Editing a nanobody against a Nitrospira DUF433 protein

The starting design is a nanobody that sets all three CDR loops against its target, a DUF433 domain-containing protein from Nitrospira sp.

Target: MTTATSHPYIVSSDNILHGTPIVAGTRTPVRAIAELWKFGVAPEEILVRLPQLTLAQVFDALSYYQDQRSAIDEDIARQRVSADQIHPRLR

Starting design: QVKLEESGGGSVQAGGSLRLSCAASGHIPEPIVMGWFRQVPGKEREGVARIGISESYIWYADSVRDRFTISQDNAKNTVYLQMNSLKLEDTAIYYCTLLYLVDDDLLIFEVVWGQGTQVTVSS

Structure prediction before any mutation:
């Protein structure tokens, strides 16, 4: 089940990354775009690393992030802890 | 694990120059961006300059634009910050940073910080 958000390019899907907000038509979570941007990566440079996206999608994800900062920041923090705890063979 | 070592800090008179270096060591699976932050005691850390691994992306804070230059030596995993026309307000602890990709399928990143190097600008 794909659930729309107030942002035209951002959706949640039941079976993708536990329903975290993603760019529609991709598996790219908003948290990944937000994390790069918060570290100072320009939207155009984000496209170099994530070439499946358009600039409009990147800006919409960042707009979503500004509306949902606490939730996305918590997701970023959770993923870092989970990665540290994942068994090497399962990563 | 990944470690960052800064060098090149010190004291200089206003209008002078310093060059900071930051060497990354250890296993770095996929570096994304290296850069510099600075912190004046009692204030929040602020970004200074960043360089993407592709070198097509360079960013400077407005306060240092045209005075500071960031560059990279990929063969040594080293980033440099050339700081010219230094001002009193540039006095801070400068931290090197590295953002790298840990898990490509989940798009999980890791941030590493150096220990910091003091830059002091005097009149």
């Amino acid at each position: 089940m794909t659930t729309a958000t107030s942002h035209p390019y951002i959706v949640s899907s039941d079976n993708i990354l536990h329903g975290t907000p993603i760019v529609a038509g991709t598996r790219t979570p908003v948290r990944a775009i937000a994390e790069l941007w918060k570290f100072g990566v320009a939207p155009e440079e984000i496209l170099v690393r994530l070439p499946q996206l358009t600039l409009a999608q990147v800006f919409d994800a960042l707009s979503y992030y500004q509306d949902q900062r606490s939730a996305i920041d918590e997701d970023i923090a959770r993923q870092r802890v989970s990665a540290d705890q994942i068994h090497p063979r399962l990563r | 694990q990944v470690k960052l070592e800064e060098s090149g800090g010190g004291s200089v008179q206003a209008g002078g120059s310093l060059r900071l270096s930051c060497a990354a060591s250890g296993h770095i699976p996929e570096p994304i961006v290296m850069g510099w932050f600075r912190q004046v005691p009692g204030k929040e850390r602020e970004g200074v300059a960043r360089i993407g691994i592709s070198e097509s992306y360079i960013w400077y804070a407005d306060s240092v634009r045209d005075r500071f230059t960031i560059s990279q030596d990929n063969a040594k995993n080293t980033v440099y910050l050339q700081m010219n026309s230094l001002k009193l307000e540039d006095t801070a602890i400068y931290y090197c940073t590295l953002l790298y990709l840990v898990d490509d399928d989940l798009l999980i990143f890791e941030v590493v910080w150096g220990q910091g190097t003091q830059v002091t600008v005097s009149s």

Numbering runs sequentially along each chain, without an antibody scheme. CDR1 meets target Arg49, CDR2 lies along target Phe39 to Glu45, and CDR3 covers the target helix from Arg31 to Phe39. Every structure and binding outcome here is computed, not measured. Each design edits the baseline, the best binder so far, and its edits carry forward only if it becomes the new baseline.

1. Problem: What do L106E and V111T do to binding? Solution: They enhance predicted binding, giving a new baseline. Binder Glu106 keeps the backbone hydrogen bond to target Arg31 and adds contact with target Leu17, while binder Thr111 meets target Phe39 as valine did. An acid may suit the arginine-bearing neighbourhood, but the pose shifts and neither edit is tested alone.

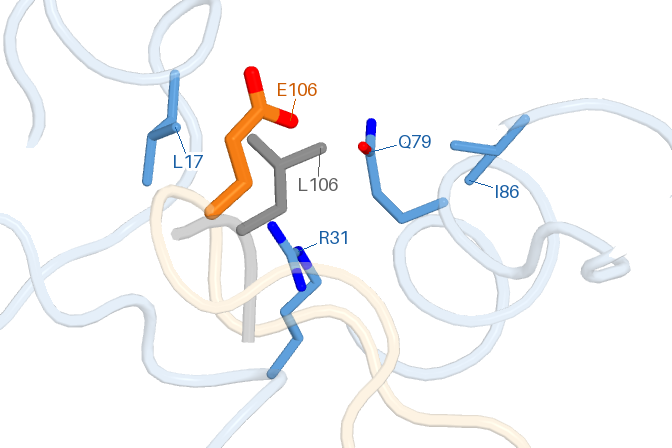
L106E near target Leu17, Arg31, Gln79 and Ile86, with the old side chain gray, the new one orange and target residues blue. Only one of the repeated predictions is pictured each time, with dashes for its possible hydrogen bonds; the text follows the consensus of the predictions, so the two can differ.

2. Problem: How does the design with L107P and I108D fare against the baseline? Solution: It fares far worse in prediction, with no reliable pose. Binder Leu107 had nestled among target Thr28, Pro29, Ala32 and Leu50, its backbone bonded to target Arg31. Proline may distort that arrangement, and aspartate may lose binder Ile108's packing against target Gln79.

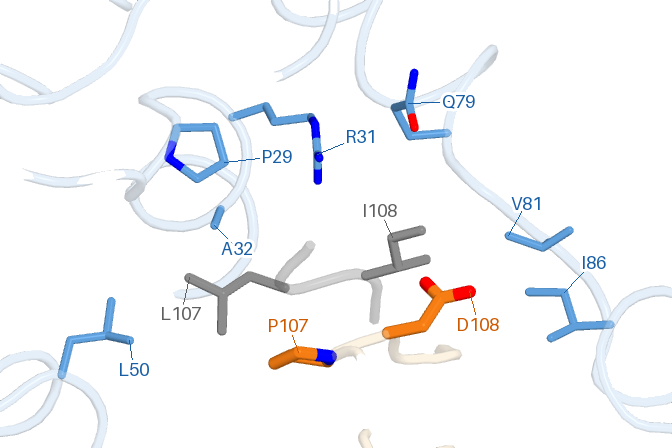
L107P and I108D laid onto the earlier pose, with target Pro29, Arg31, Ala32 and Gln79.

3. Problem: Do Y57V, L101D and I108N gain or lose affinity? Solution: They lose much predicted affinity, and the binder cannot be placed with confidence. Binder Tyr57 had bonded to target Gly40's backbone and lain against target Val41 and Glu45, a reach valine probably lacks. The other edits remove hydrophobic side chains near target Arg49 and Gln79, so blame may be shared.

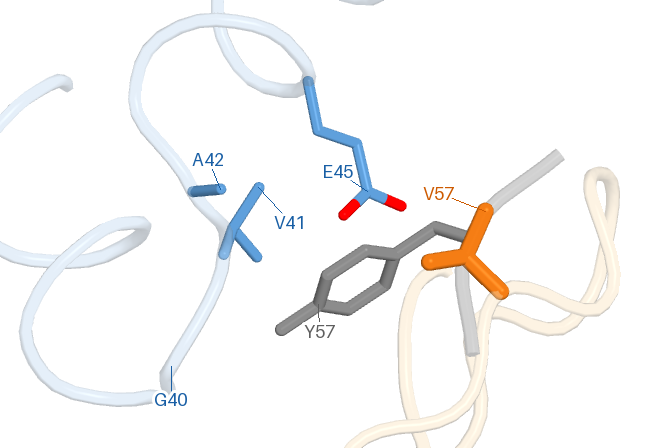
Y57V beside target Gly40, Val41, Ala42 and Glu45.

4. Problem: Is binding lost with Y57F, L99F and E110S? Solution: No, predicted binding improves, and this becomes the baseline. Binder Phe99 spans target Glu35, Leu36 and Phe39, where leucine reached only the last. Binder Phe57 gives up a hydrogen bond but rests on target Gly40 and Val41, and binder Ser110 stays peripheral. Broader coverage of the helix plausibly helps, although the pose shifts and binder Arg50 and Thr97 lose packing.

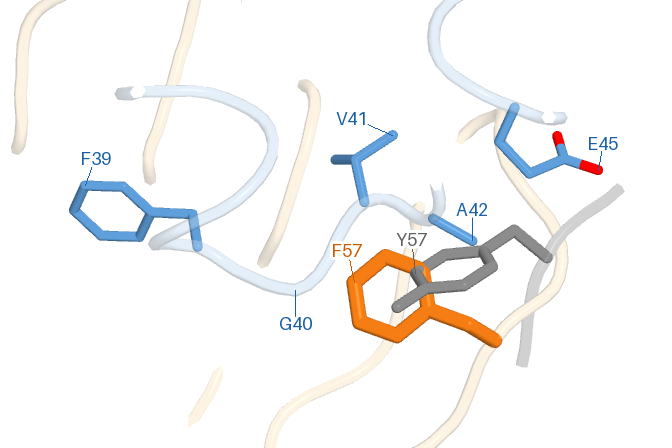
Y57F with target Phe39, Gly40, Val41 and Glu45.

5. Problem: Would you expect P29L, E55G and I108R to loosen the binder's hold? Solution: No, the modelled hold tightens, and all three join the baseline. Binder Arg108 leans on target Gln79, which isoleucine only grazed. Binder position 29 makes no lasting contact either way, and E55G removes a salt bridge to target Arg49. It also removes an acid beside target Glu45, perhaps easing repulsion.

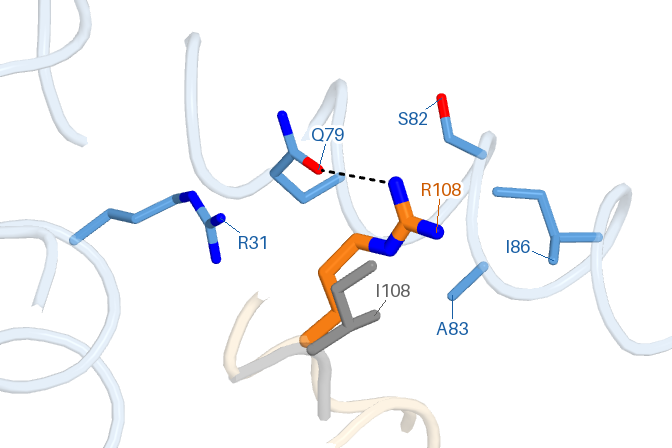
I108R near target Arg31, Gln79, Ser82 and Ala83.

6. Problem: Does binding survive F99M, E106G and R108I intact? Solution: No, it is predicted to weaken sharply. Binder Met99 misses target Leu36, binder Gly106 releases target Leu17 and Arg31, and binder Ile108 scarcely reaches target Gln79. The pose shifts, and binder Leu107 loses some packing. Glycine's flexibility may unsettle the loop.

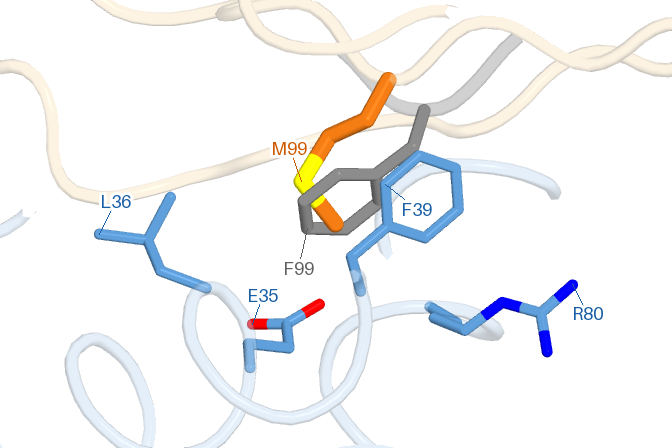
F99M with target Glu35, Leu36, Phe39 and Arg80.

7. Problem: What is the binding consequence of F57N and R108Y? Solution: Predicted binding is reduced. Binder Asn57 hydrogen-bonds to target Glu45, and binder Tyr108 to target Gln79, but the ring covering target Gly40 and Val41 is gone. New polar bonds, which must compete with water, may not repay lost packing.

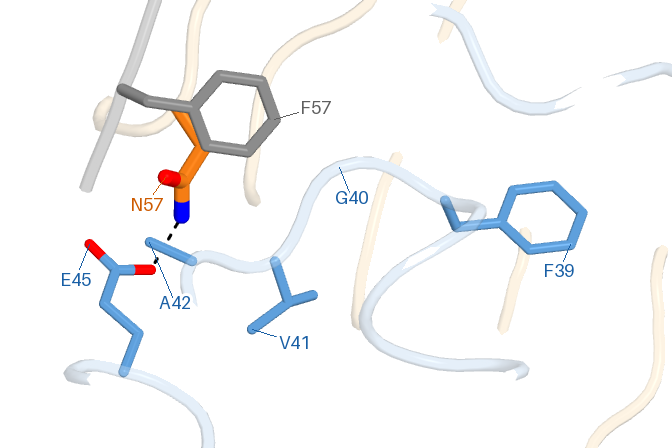
F57N beside target Gly40, Val41 and Glu45.

8. Problem: How do S56W, F57Y and F109L compare with the baseline? Solution: They fare far worse in prediction. Binder Trp56 finds target Val41, Val48 and Arg49, and binder Tyr57 regains its hydrogen bond. However, binder Leu109 misses target Leu36, and in the shifted pose binder Leu107 leaves target Ala32 and Leu50. The CDR2 gains may come at CDR3's expense.

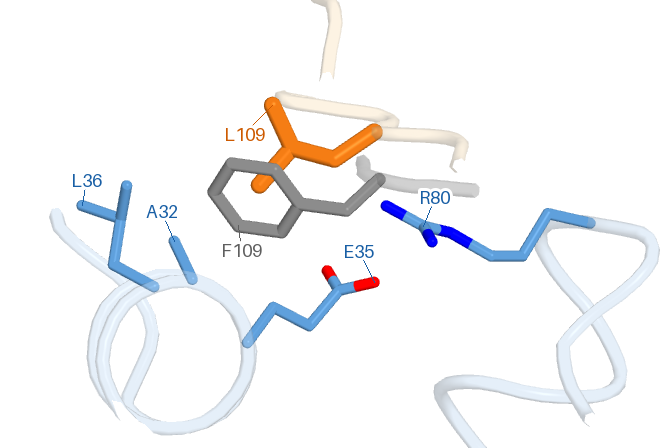
F109L with target Ala32, Glu35, Leu36 and Arg80.

9. Problem: Does affinity rise or fall with I32Y, S56D and F57I? Solution: Computed affinity falls steeply. Binder Tyr32 settles against target Leu36 and Arg49, but binder positions 56 and 57 both disengage. Aspartate is probably repelled by target Glu45, and branched isoleucine may fit poorly where a flat ring lay.

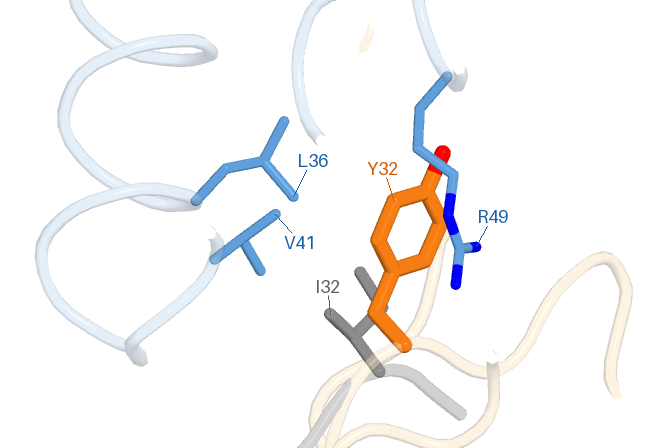
I32Y near target Leu36, Val41 and Arg49.

10. Problem: Is binding lost with I32L and E106D? Solution: No, predicted binding is about the same, so the baseline stays. Binder Asp106 keeps glutamate's contacts and adds a salt bridge to target Arg27, while binder Leu32 remains marginal. An extra charge pair need not bring a net gain.

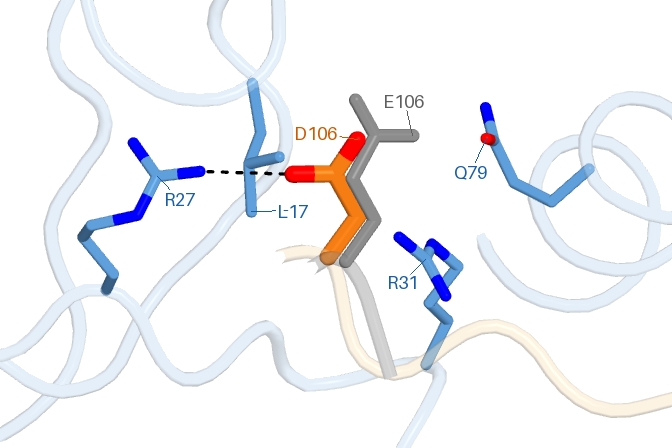
E106D with target Leu17, Arg27, Arg31 and Gln79.

11. Problem: Would V33I, S54G and L107F loosen the hold? Solution: Yes, the modelled hold loosens greatly. Binder Ile33 gains packing against target Phe39 and Val41, and binder Gly54 loses only a faint contact. Binder Phe107, though, misses target Leu50, and the pose moves. The ring may be too bulky for leucine's niche.

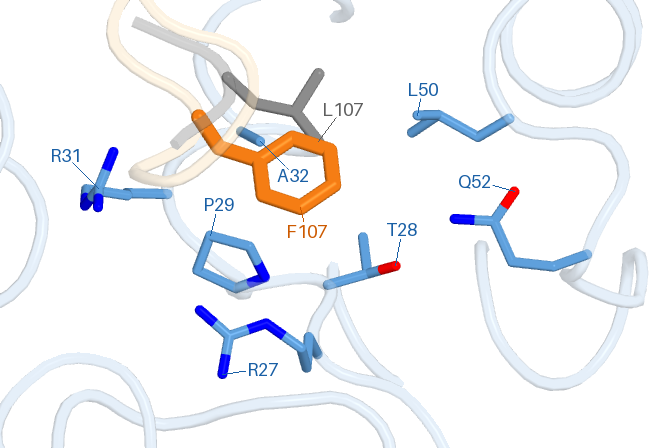
L107F among target Thr28, Pro29, Ala32 and Leu50.

12. Problem: Does binding come through F57Q, V102S and R108Q intact? Solution: No, predicted binding is far weaker, and no trustworthy pose emerges. Binder Val102 had no stable contact, so suspicion falls on losing the ring over target Gly40 and Val41, or the arginine against target Gln79.

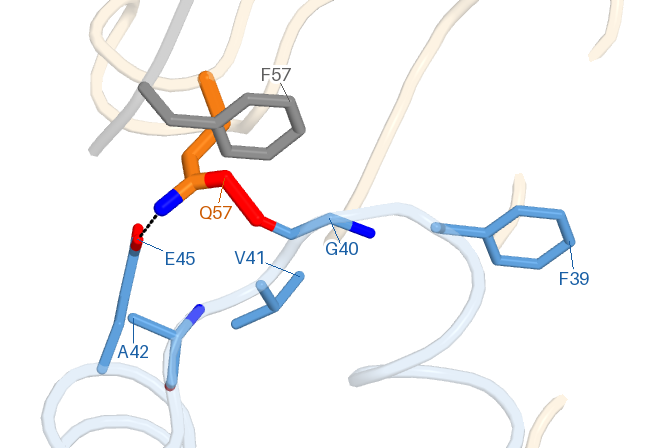
F57Q beside target Phe39, Gly40, Val41 and Glu45.

13. Problem: What do E30P, R50Y and T111H mean for binding? Solution: Predicted binding is greatly reduced. Binder Pro30 cannot keep the salt bridge to target Arg49, and binder Tyr50 finds no steady partner. Binder His111 meets target Phe39 in a shifted pose, apparently too little to compensate.

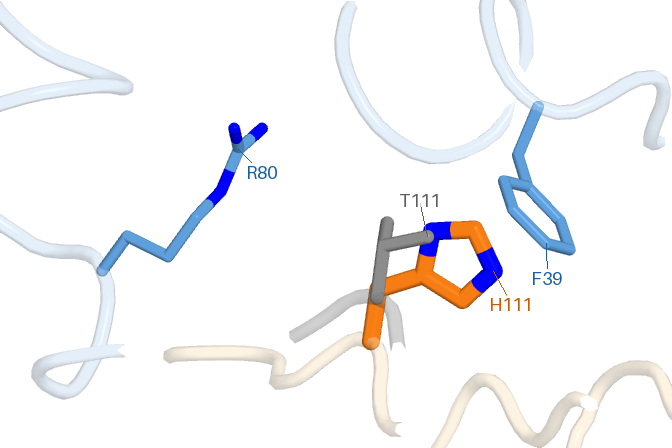
T111H near target Phe39 and Arg80.

14. Problem: How does the design with D103Q and F109H fare? Solution: It is predicted to fare worse. Binder position 103 stays unengaged, while binder His109 merely brushes target Ala32, Glu35 and Leu36, where phenylalanine sat firmly. The pose shifts, and the smaller, more polar ring is the likelier cause.

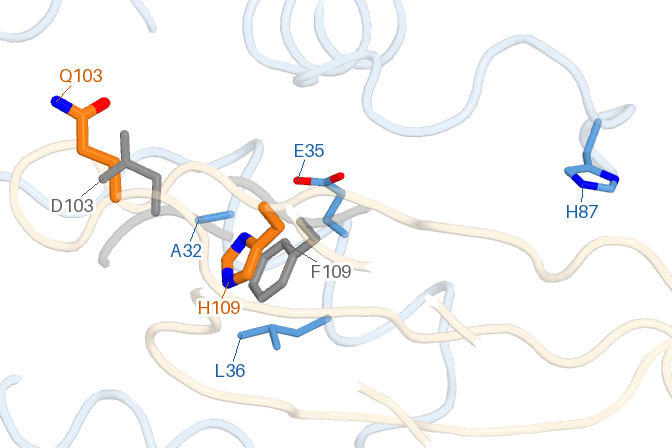
F109H and D103Q with target Ala32, Glu35, Leu36 and His87.

15. Problem: Do I32L and R108Y gain or lose affinity? Solution: They lose predicted affinity. Binder Leu32 only grazes target Leu36 and was tolerated in design 10, which casts suspicion on R108Y. Yet the tyrosine adds contact with target Arg31 and a hydrogen bond to target Gln79, so contacts do not explain the loss.

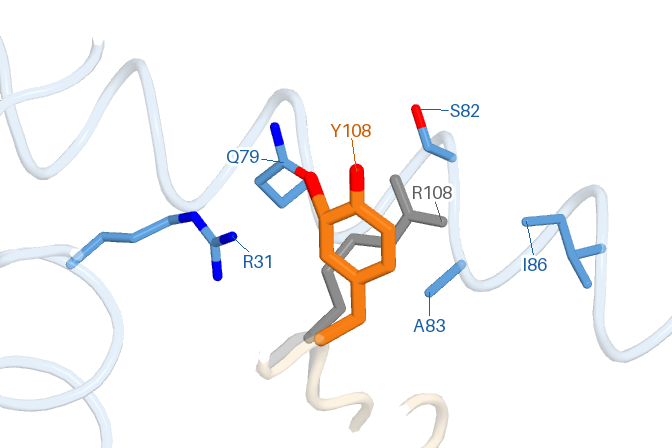
R108Y near target Arg31, Gln79, Ser82 and Ala83.

16. Problem: Is binding lost with E30D, F99V and R108H? Solution: Yes, predicted binding declines sharply. Binder Asp30 keeps the salt bridge to target Arg49, and binder His108 bonds to target Gln79. Binder Val99, however, falls short of target Glu35 and Leu36 as the pose shifts, again suggesting that a large ring matters there.

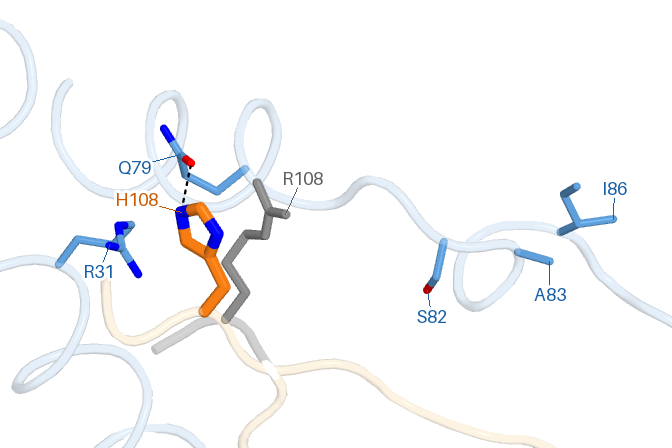
R108H with target Arg31, Gln79, Ser82 and Ala83.

The best overall is design 5, carrying P29L, E55G, Y57F, L99F, L106E, I108R, E110S and V111T. It is predicted to bind far better than the start, with moderate confidence in its interface.

Final design: QVKLEESGGGSVQAGGSLRLSCAASGHILEPIVMGWFRQVPGKEREGVARIGISGSFIWYADSVRDRFTISQDNAKNTVYLQMNSLKLEDTAIYYCTLFYLVDDDELRFSTVWGQGTQVTVSS

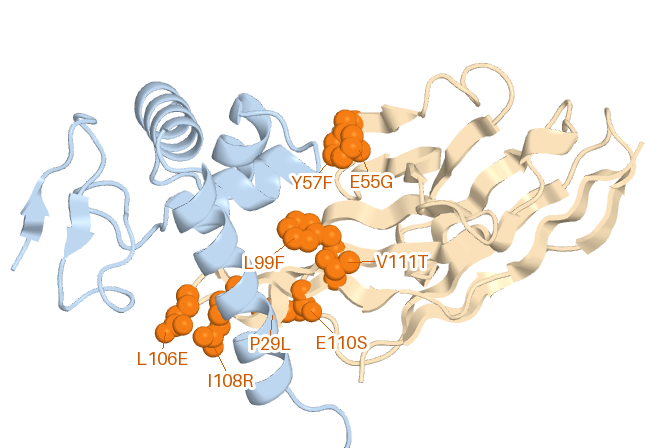
The final complex, target pale blue and binder pale orange, with side chains that differ from the start as orange spheres.

What, then, does this target want? Because edits came in groups, each preference is an inference. The predictions favor a hydrophobic CDR3 face: binder Phe99 and Phe109 over target Ala32, Glu35, Leu36 and Phe39, and binder Leu107 reaching target Leu50. They also favor a ring at binder position 57, over target Gly40 and Val41. Around these sit binder Glu30 pairing with target Arg49, a small neutral Ser56, either acid at 106, and Arg108 against target Gln79, while the backbone at binder 106 and 107 holds target Arg31. The predictions disfavor shrinking the phenylalanines or making them polar, glycine at 106, proline or a ring at 107, an acid facing target Glu45, and trading packing for hydrogen bonds.